# Nanobody substitutions against a Cytophagales plasmid stabilization system protein

Target, a plasmid stabilization system protein from Cytophagales: MNLIWEPDAKEDVRLIYAQLYDHSPALADDWSDELEKKVTTLLNFPEMGRLVPELQIRFIREVFVRRFRLVYQYQDNVVRVLAIRPMGRPLGKI

Starting nanobody, numbered sequentially along the chain: QVQLQESGGGLVQPGGSLRLSCAASGGTFSVAVLSWVRQAPGEGREWVSSIRLRDGATFYADSVKGRFTIARDNVKNTLYLLMDSLKSDDTAVYYCAKALDFGGHYIFLHWGQGTQVTVSS

Predicted starting complex, target first:
Amino acid sequence: MNLIWEPDAKEDVRLIYAQLYDHSPALADDWSDELEKKVTTLLNFPEMGRLVPELQIRFIREVFVRRFRLVYQYQDNVVRVLAIRPMGRPLGKI
Amino acid sequence: QVQLQESGGGLVQPGGSLRLSCAASGGTFSVAVLSWVRQAPGEGREWVSSIRLRDGATFYADSVKGRFTIARDNVKNTLYLLMDSLKSDDTAVYYCAKALDFGGHYIFLHWGQGTQVTVSS
Repeated sequence: MNLIWEPDAKEDVRLIYAQLYDHSPALADDWSDELEKKVTTLLNFPEMGRLVPELQIRFIREVFVRRFRLVYQYQDNVVRVLAIRPMGRPLGKI
Repeated sequence: QVQLQESGGGLVQPGGSLRLSCAASGGTFSVAVLSWVRQAPGEGREWVSSIRLRDGATFYADSVKGRFTIARDNVKNTLYLLMDSLKSDDTAVYYCAKALDFGGHYIFLHWGQGTQVTVSS
């Protein structure tokens, strides 16, 4: 099982962490712990995520980390993290 | 507020030794890594060493294996880099950093200000 982080997804992590940190360092740390655990679980169960309802592509899925959507592609034994987006807002460009 | 503050840099002769310190205050968590990353003049940042907080496992770049040792003092919440047999190629600004580790893919979250290490005669 191969894991790839798109550069934009890495930047999403940094921006979300910084936003949470400005509110509460503990909240940012808790979110980052949950993110690492979710990615570990995802690598063991790559089809656990639901299909993204806004997209027409069957192999693009999402799982949730707190109030954030982790959007990923699973294809050919590769998990590719595409974006991390807040819940309750339009997804935007992936 | 979590801050990372490096110290211990300086001028040293080839073959000499230095110990870098990073005071890491604030939240620590079981899955994070603490890292040393260096940047030589005119170059990108180069990962040097990491210690994983949950089990204390240590990792080194090939260029420093056998010469550098990363260690953490759990009581003082301080990260160290013990550098022996220093070479001119080790001249760089050394940064302490906090990162998430996803199977070897690091996402760096916090950076210190850096400490200058200069190895010259």

All structures and binding effects here, however plausible, are computed rather than measured.

## Thr28Ser/Phe29Ser

Next to the starting design, the Thr28Ser/Phe29Ser variant is predicted to bind better. In the binder's CDR1, Phe29 only rests against target Asp29. Ser29 keeps that contact and adds hydrogen bonds to target Ser32 and Asp33, while the backbones of binder Ser28 and Ser30 bond to Asp29 and Asp33, respectively. A small hydroxyl probably suits this polar helix face better than a ring, though neither substitution is tested alone. This variant becomes the current lead.

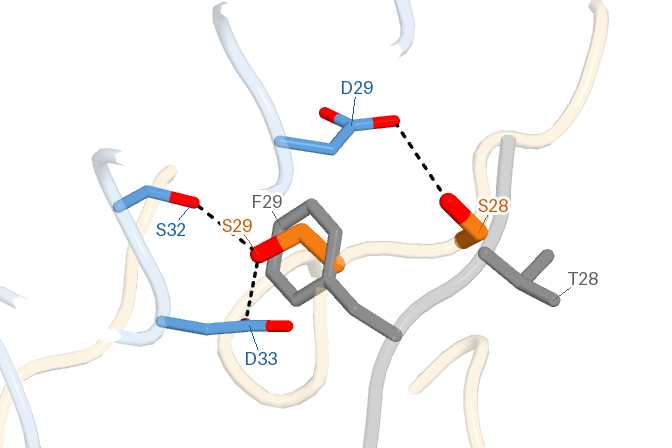
Phe29Ser and Thr28Ser, with old side chains in gray, new ones in orange, and target Asp29, Ser32 and Asp33 in blue. Each close-up shows one of several predicted models, with close polar atoms joined by dashes; only those that persist from model to model count as bonds in the text.

## Val31Gln/Gly103Lys

As a variant of the current lead, Val31Gln/Gly103Lys is a weaker predicted binder. Binder Gln31 lies against target Glu36, as valine does. In CDR3, Gly103 only grazes Glu36, whereas Lys103 reaches target Thr40. These contacts do not explain the decline.

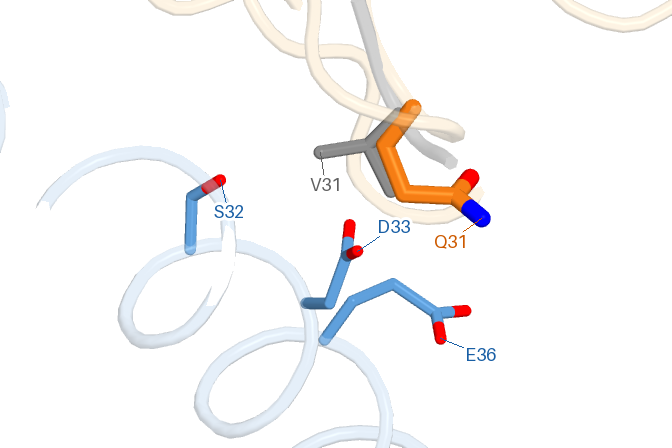
Val31Gln beside target Ser32, Asp33 and Glu36.

## Val31Asn/Phe102Arg

Predicted binding deteriorates sharply after Val31Asn/Phe102Arg. In the lead, Val31 meets target Glu36, and Phe102 of CDR3 nestles against target Trp5, Leu35 and Glu36. The variant cannot be placed reliably, so its contacts are unknown. Putting a charge into a largely hydrophobic site is a plausible cause.

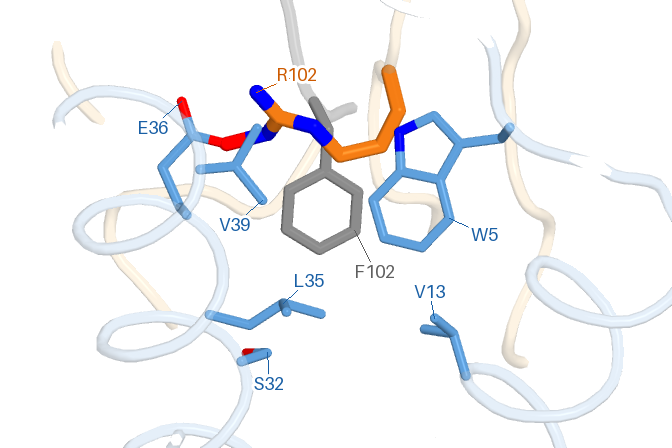
Phe102Arg with target Trp5, Leu35, Glu36 and Val39.

## His105Asn/Leu109Val

Predicted affinity improves with His105Asn/Leu109Val. Both CDR3 side chains shrink: Asn105 stays on target Trp5 but gives up histidine's packing and hydrogen bond with target Leu3, and Val109 keeps target Tyr17 while leaving Arg14. Meanwhile, binder Lys98 gains a hydrogen bond to Tyr17 and a salt bridge to target Asp29, and binder His110 meets target Tyr21. The smaller residues may let the loop settle more favorably. Both are carried forward.

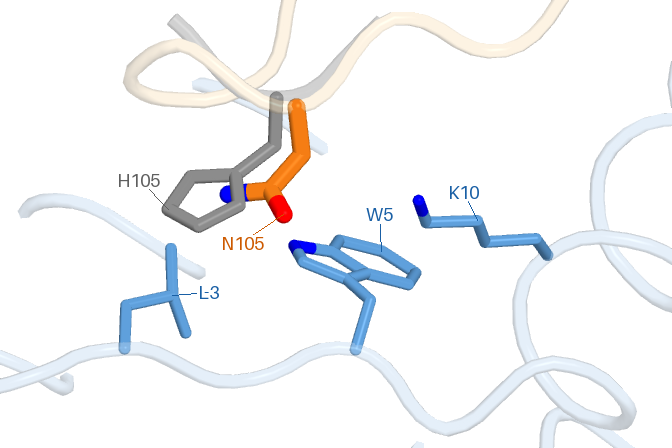
His105Asn near target Leu3, Trp5 and Lys10.

## Ser29Arg/Phe102Trp

Next to the current lead, Ser29Arg/Phe102Trp is predicted to bind far worse. Binder Arg29 loses serine's hydrogen bonds and only brushes target Asp33, which also loses its bond to the binder's Ser30 backbone. Trp102 keeps phenylalanine's partners, but binder Ile107 comes off target Trp5. Extra bulk at either position may disturb its neighbors.

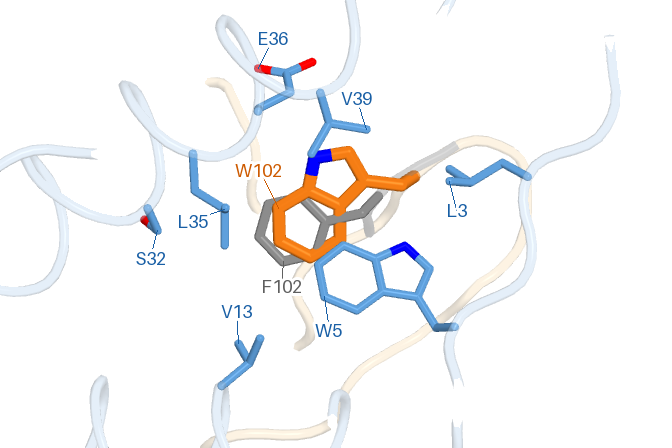
Phe102Trp among target Trp5, Leu35, Glu36 and Val39.

## Ser29Asn/Ser30Gly

Ser29Asn/Ser30Gly is expected to be a weaker binder than the current lead. Binder Asn29 hydrogen-bonds to target Asp29 and Ser32 instead of Ser32 and Asp33, and Gly30 lacks the hydroxyl that bonds to Asp33. Binder Ser28 also loses its backbone bond. A new backbone bond from binder Phe108 to target Arg14 apparently cannot offset the thinner CDR1 network.

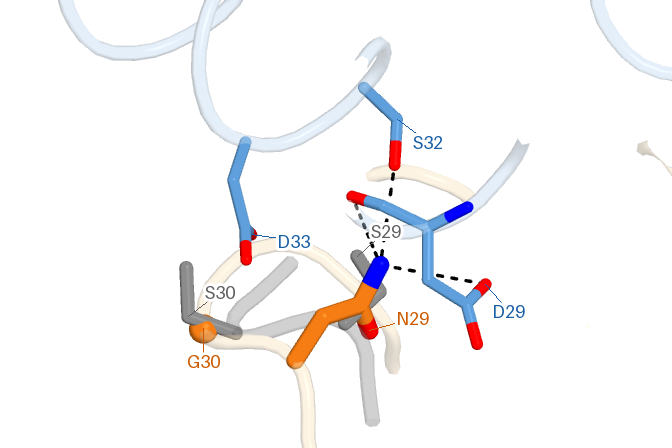
Ser29Asn and Ser30Gly facing target Asp29, Ser32 and Asp33.

## Phe102Val/Val109Phe

Modelled binding falls steeply after Phe102Val/Val109Phe. Binder Val102 still touches target Trp5 and Leu35 and trades Glu36 for Val39, but probably fills the site less well than a ring. Phe109 stays on target Tyr17, yet binder Lys98 loses both polar links and His110 leaves target Tyr21. New backbone hydrogen bonds do not rescue the variant.

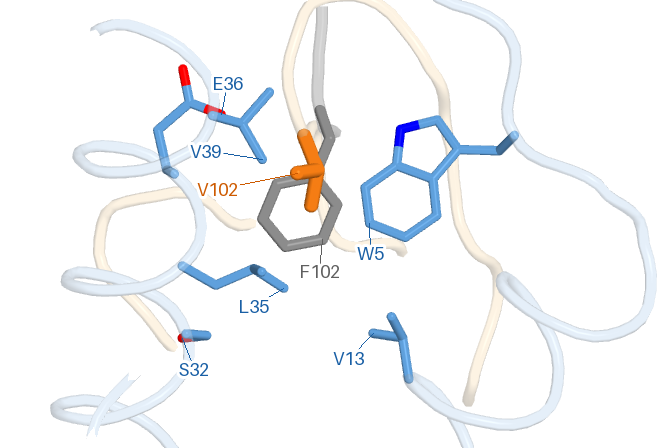
Phe102Val among target Trp5, Leu35, Glu36 and Val39.

## Lys98Val/Tyr106Lys

Predicted affinity is compromised by Lys98Val/Tyr106Lys. Short and uncharged, Val98 in CDR3 cannot replace lysine's salt bridge to target Asp29 or its hydrogen bond to target Tyr17. Binder residue 106 only skims target Lys10 in either form, so losing Lys98 is the likelier cause.

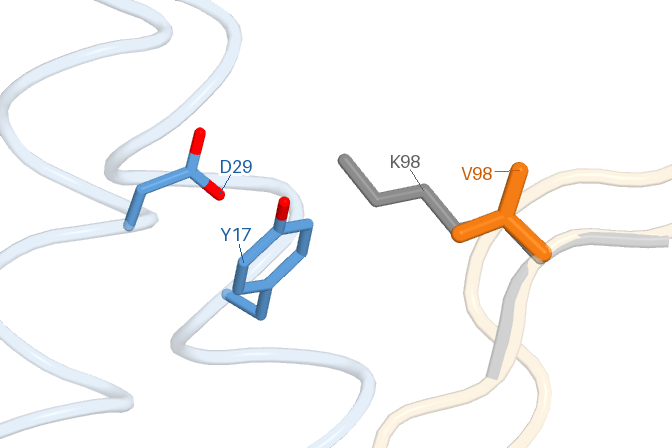
Lys98Val opposite target Tyr17 and Asp29.

## Ser29Asn/Ile107Thr

Compared with the current lead, Ser29Asn/Ile107Thr is predicted to bind much worse. Ile107 in CDR3 lies against target Trp5, Lys10 and Val13. The smaller, more polar threonine touches Val13 and Arg14 instead, probably sacrificing useful hydrophobic packing. Binder Asn29 also lacks serine's hydrogen bond to target Asp33, so both substitutions may contribute.

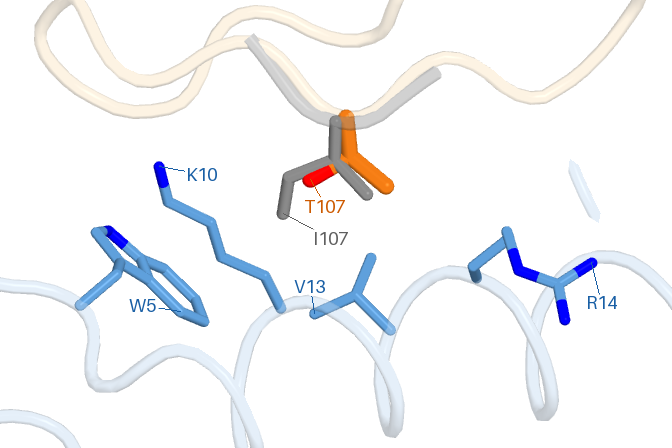
Ile107Thr beside target Trp5, Lys10, Val13 and Arg14.

## Ser29Gly/Ile107Phe

As a variant of the current lead, Ser29Gly/Ile107Phe is a far weaker predicted binder. Binder Gly29 has no hydroxyl to offer target Ser32 and Asp33. Phe107 retains isoleucine's partners, but binder Asn105 loses target Trp5, perhaps crowded out by the ring.

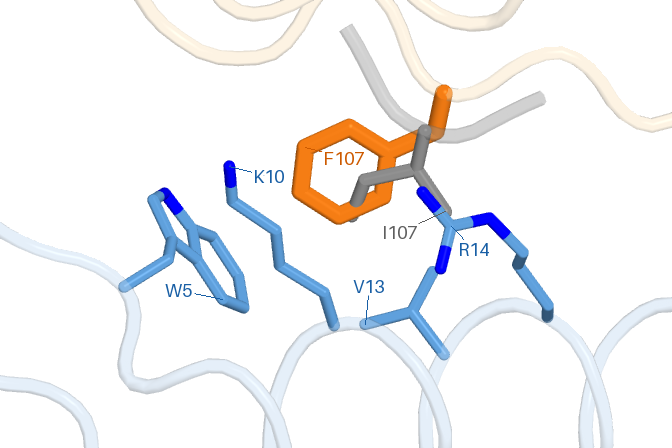
Ile107Phe beside target Trp5, Lys10, Val13 and Arg14.

## Ser28Thr/Gly103His

Computed binding improves after Ser28Thr/Gly103His. Binder Thr28, the starting residue, keeps the backbone bond to target Asp29. Where Gly103 hardly reaches the target, His103 contacts its Leu3, Glu36, Thr40 and Leu43, hydrogen-bonding to Glu36 and Thr40. A ring with polar nitrogens suits this mixed surface and probably explains the gain. Both substitutions enter the current lead.

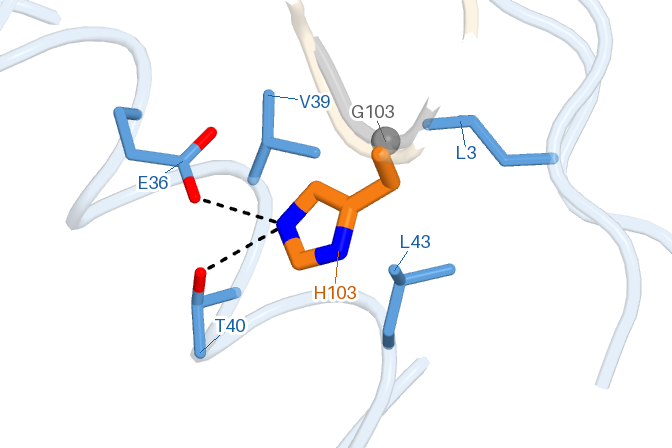
Gly103His with target Leu3, Glu36, Thr40 and Leu43.

## Ser29Asp/Val109Ile

Predicted affinity drops with Ser29Asp/Val109Ile. The binder's new aspartate loses serine's hydrogen bonds and sits close to the target's own Asp29, where like charges probably repel. Binder Ile109 keeps target Tyr17 but not Arg14, which valine touches in this lead. Despite some new contacts elsewhere, binder Ser30 and His103 also lose hydrogen bonding.

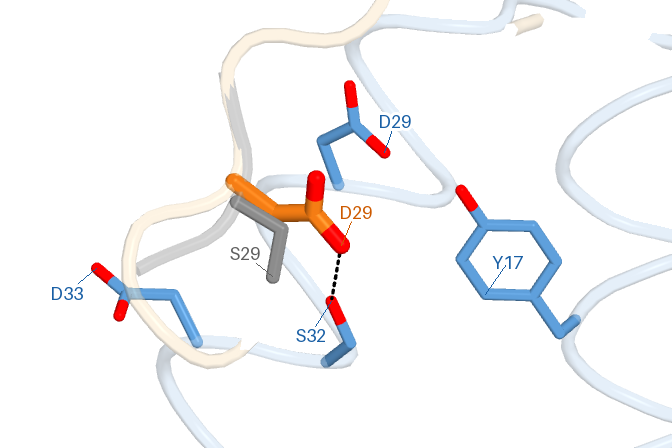
Ser29Asp near target Tyr17, Asp29, Ser32 and Asp33.

## Ser29Phe/Tyr106His

Next to the current lead, Ser29Phe/Tyr106His is predicted to bind far worse. Binder Phe29 makes no lasting contact in place of serine's bonds, and the hydrogen bonds from Thr28 to target Asp29 and from His103 to target Glu36 disappear. His106, like tyrosine, scarcely meets target Lys10, which points to position 29 as the likely cause.

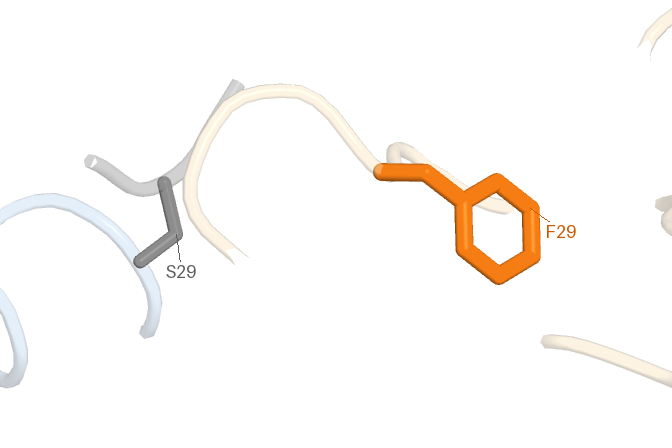
Ser29Phe, with the old binder laid onto the new pose and no target residue close enough to draw.

## Ser29Tyr/Tyr106Asp

Ser29Tyr/Tyr106Asp is expected to be a much weaker binder than the current lead. Despite its hydroxyl, binder Tyr29 finds no steady partner, and Thr28 and Ser30 lose their backbone bonds to target Asp29 and Asp33. Binder residue 106 stays peripheral. An aromatic ring seems too large for CDR1 to lie close to the helix.

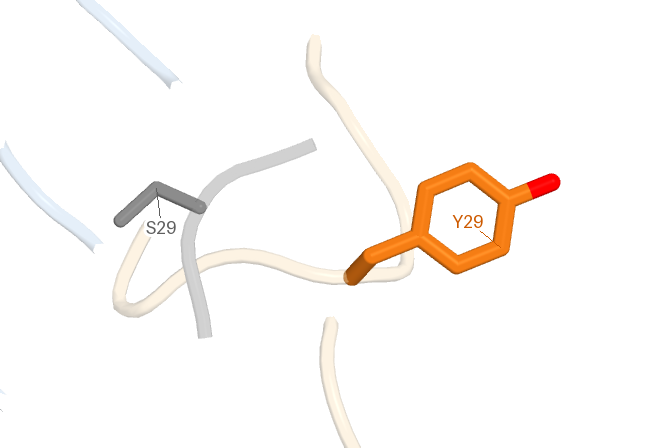
Ser29Tyr, with the old binder overlaid on the new pose and no target residue near enough to show.

## Asn105Val/Phe108Tyr

Predicted affinity is essentially unaltered by Asn105Val/Phe108Tyr. In CDR3, Val105 rests on target Trp5 as asparagine does, and either ring at 108 only grazes target Arg14. Both positions appear to tolerate these changes in polarity. The current lead is retained.

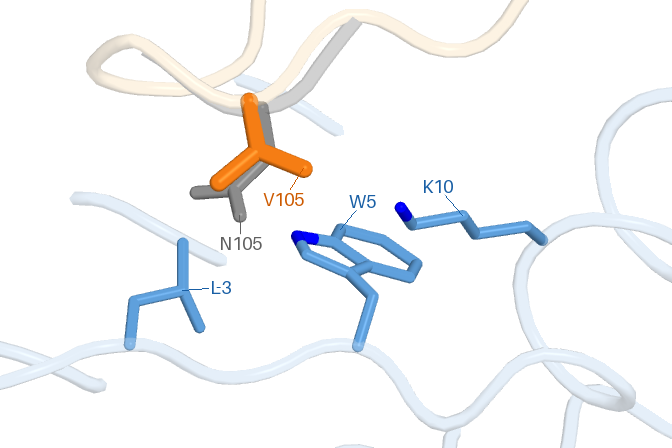
Asn105Val near target Leu3, Trp5 and Lys10.

## Ser29Lys/His103Arg

Modelled binding deteriorates after Ser29Lys/His103Arg. Binder Lys29 merely brushes target Asp33, and CDR1 loses its existing hydrogen bonds, gaining one from the Val31 backbone. Of histidine's partners, Arg103 keeps only target Leu43. Even near acidic residues, positive charge seems a poor substitute for fit.

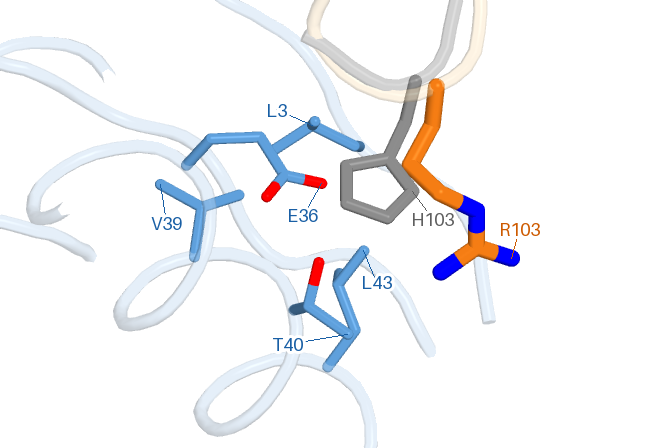
His103Arg with target Leu3, Glu36, Thr40 and Leu43.

## The resulting design

The best design overall carries Phe29Ser/Gly103His/His105Asn/Leu109Val and is predicted to bind far better than the start.

Its sequence: QVQLQESGGGLVQPGGSLRLSCAASGGTSSVAVLSWVRQAPGEGREWVSSIRLRDGATFYADSVKGRFTIARDNVKNTLYLLMDSLKSDDTAVYYCAKALDFHGNYIFVHWGQGTQVTVSS

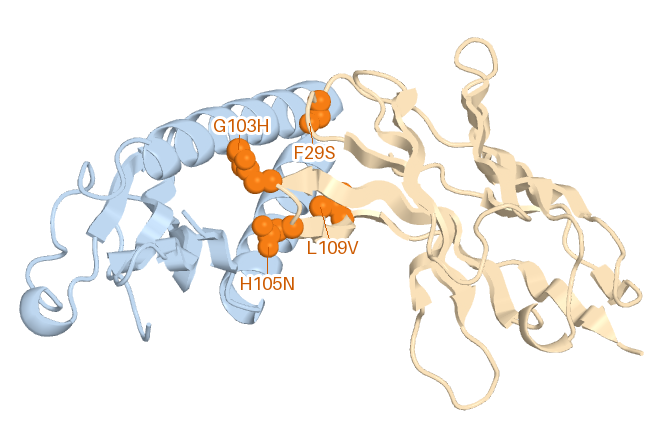
The whole final complex, with the target pale blue, the binder pale orange and side chains that differ from the start as orange spheres.

## What this target wants

Because substitutions come in pairs, preferences at single positions are inferences. In CDR1, the predictions favor serines at 29 and 30, supporting the loop's hydrogen bonds to target Asp29, Ser32 and Asp33.

In CDR3, they favor Phe102 and Ile107 as hydrophobic anchors around target Trp5, Lys98 to link target Tyr17 and Asp29, and His103 to pack and hydrogen-bond at target Glu36 and Thr40. Compact side chains suit binder positions 105 and 109, while 106 and 108 contribute little contact.

The predictions argue against bulk, charge or glycine at binder position 29, long cationic residues at 103, and replacing Lys98, Phe102 or Ile107.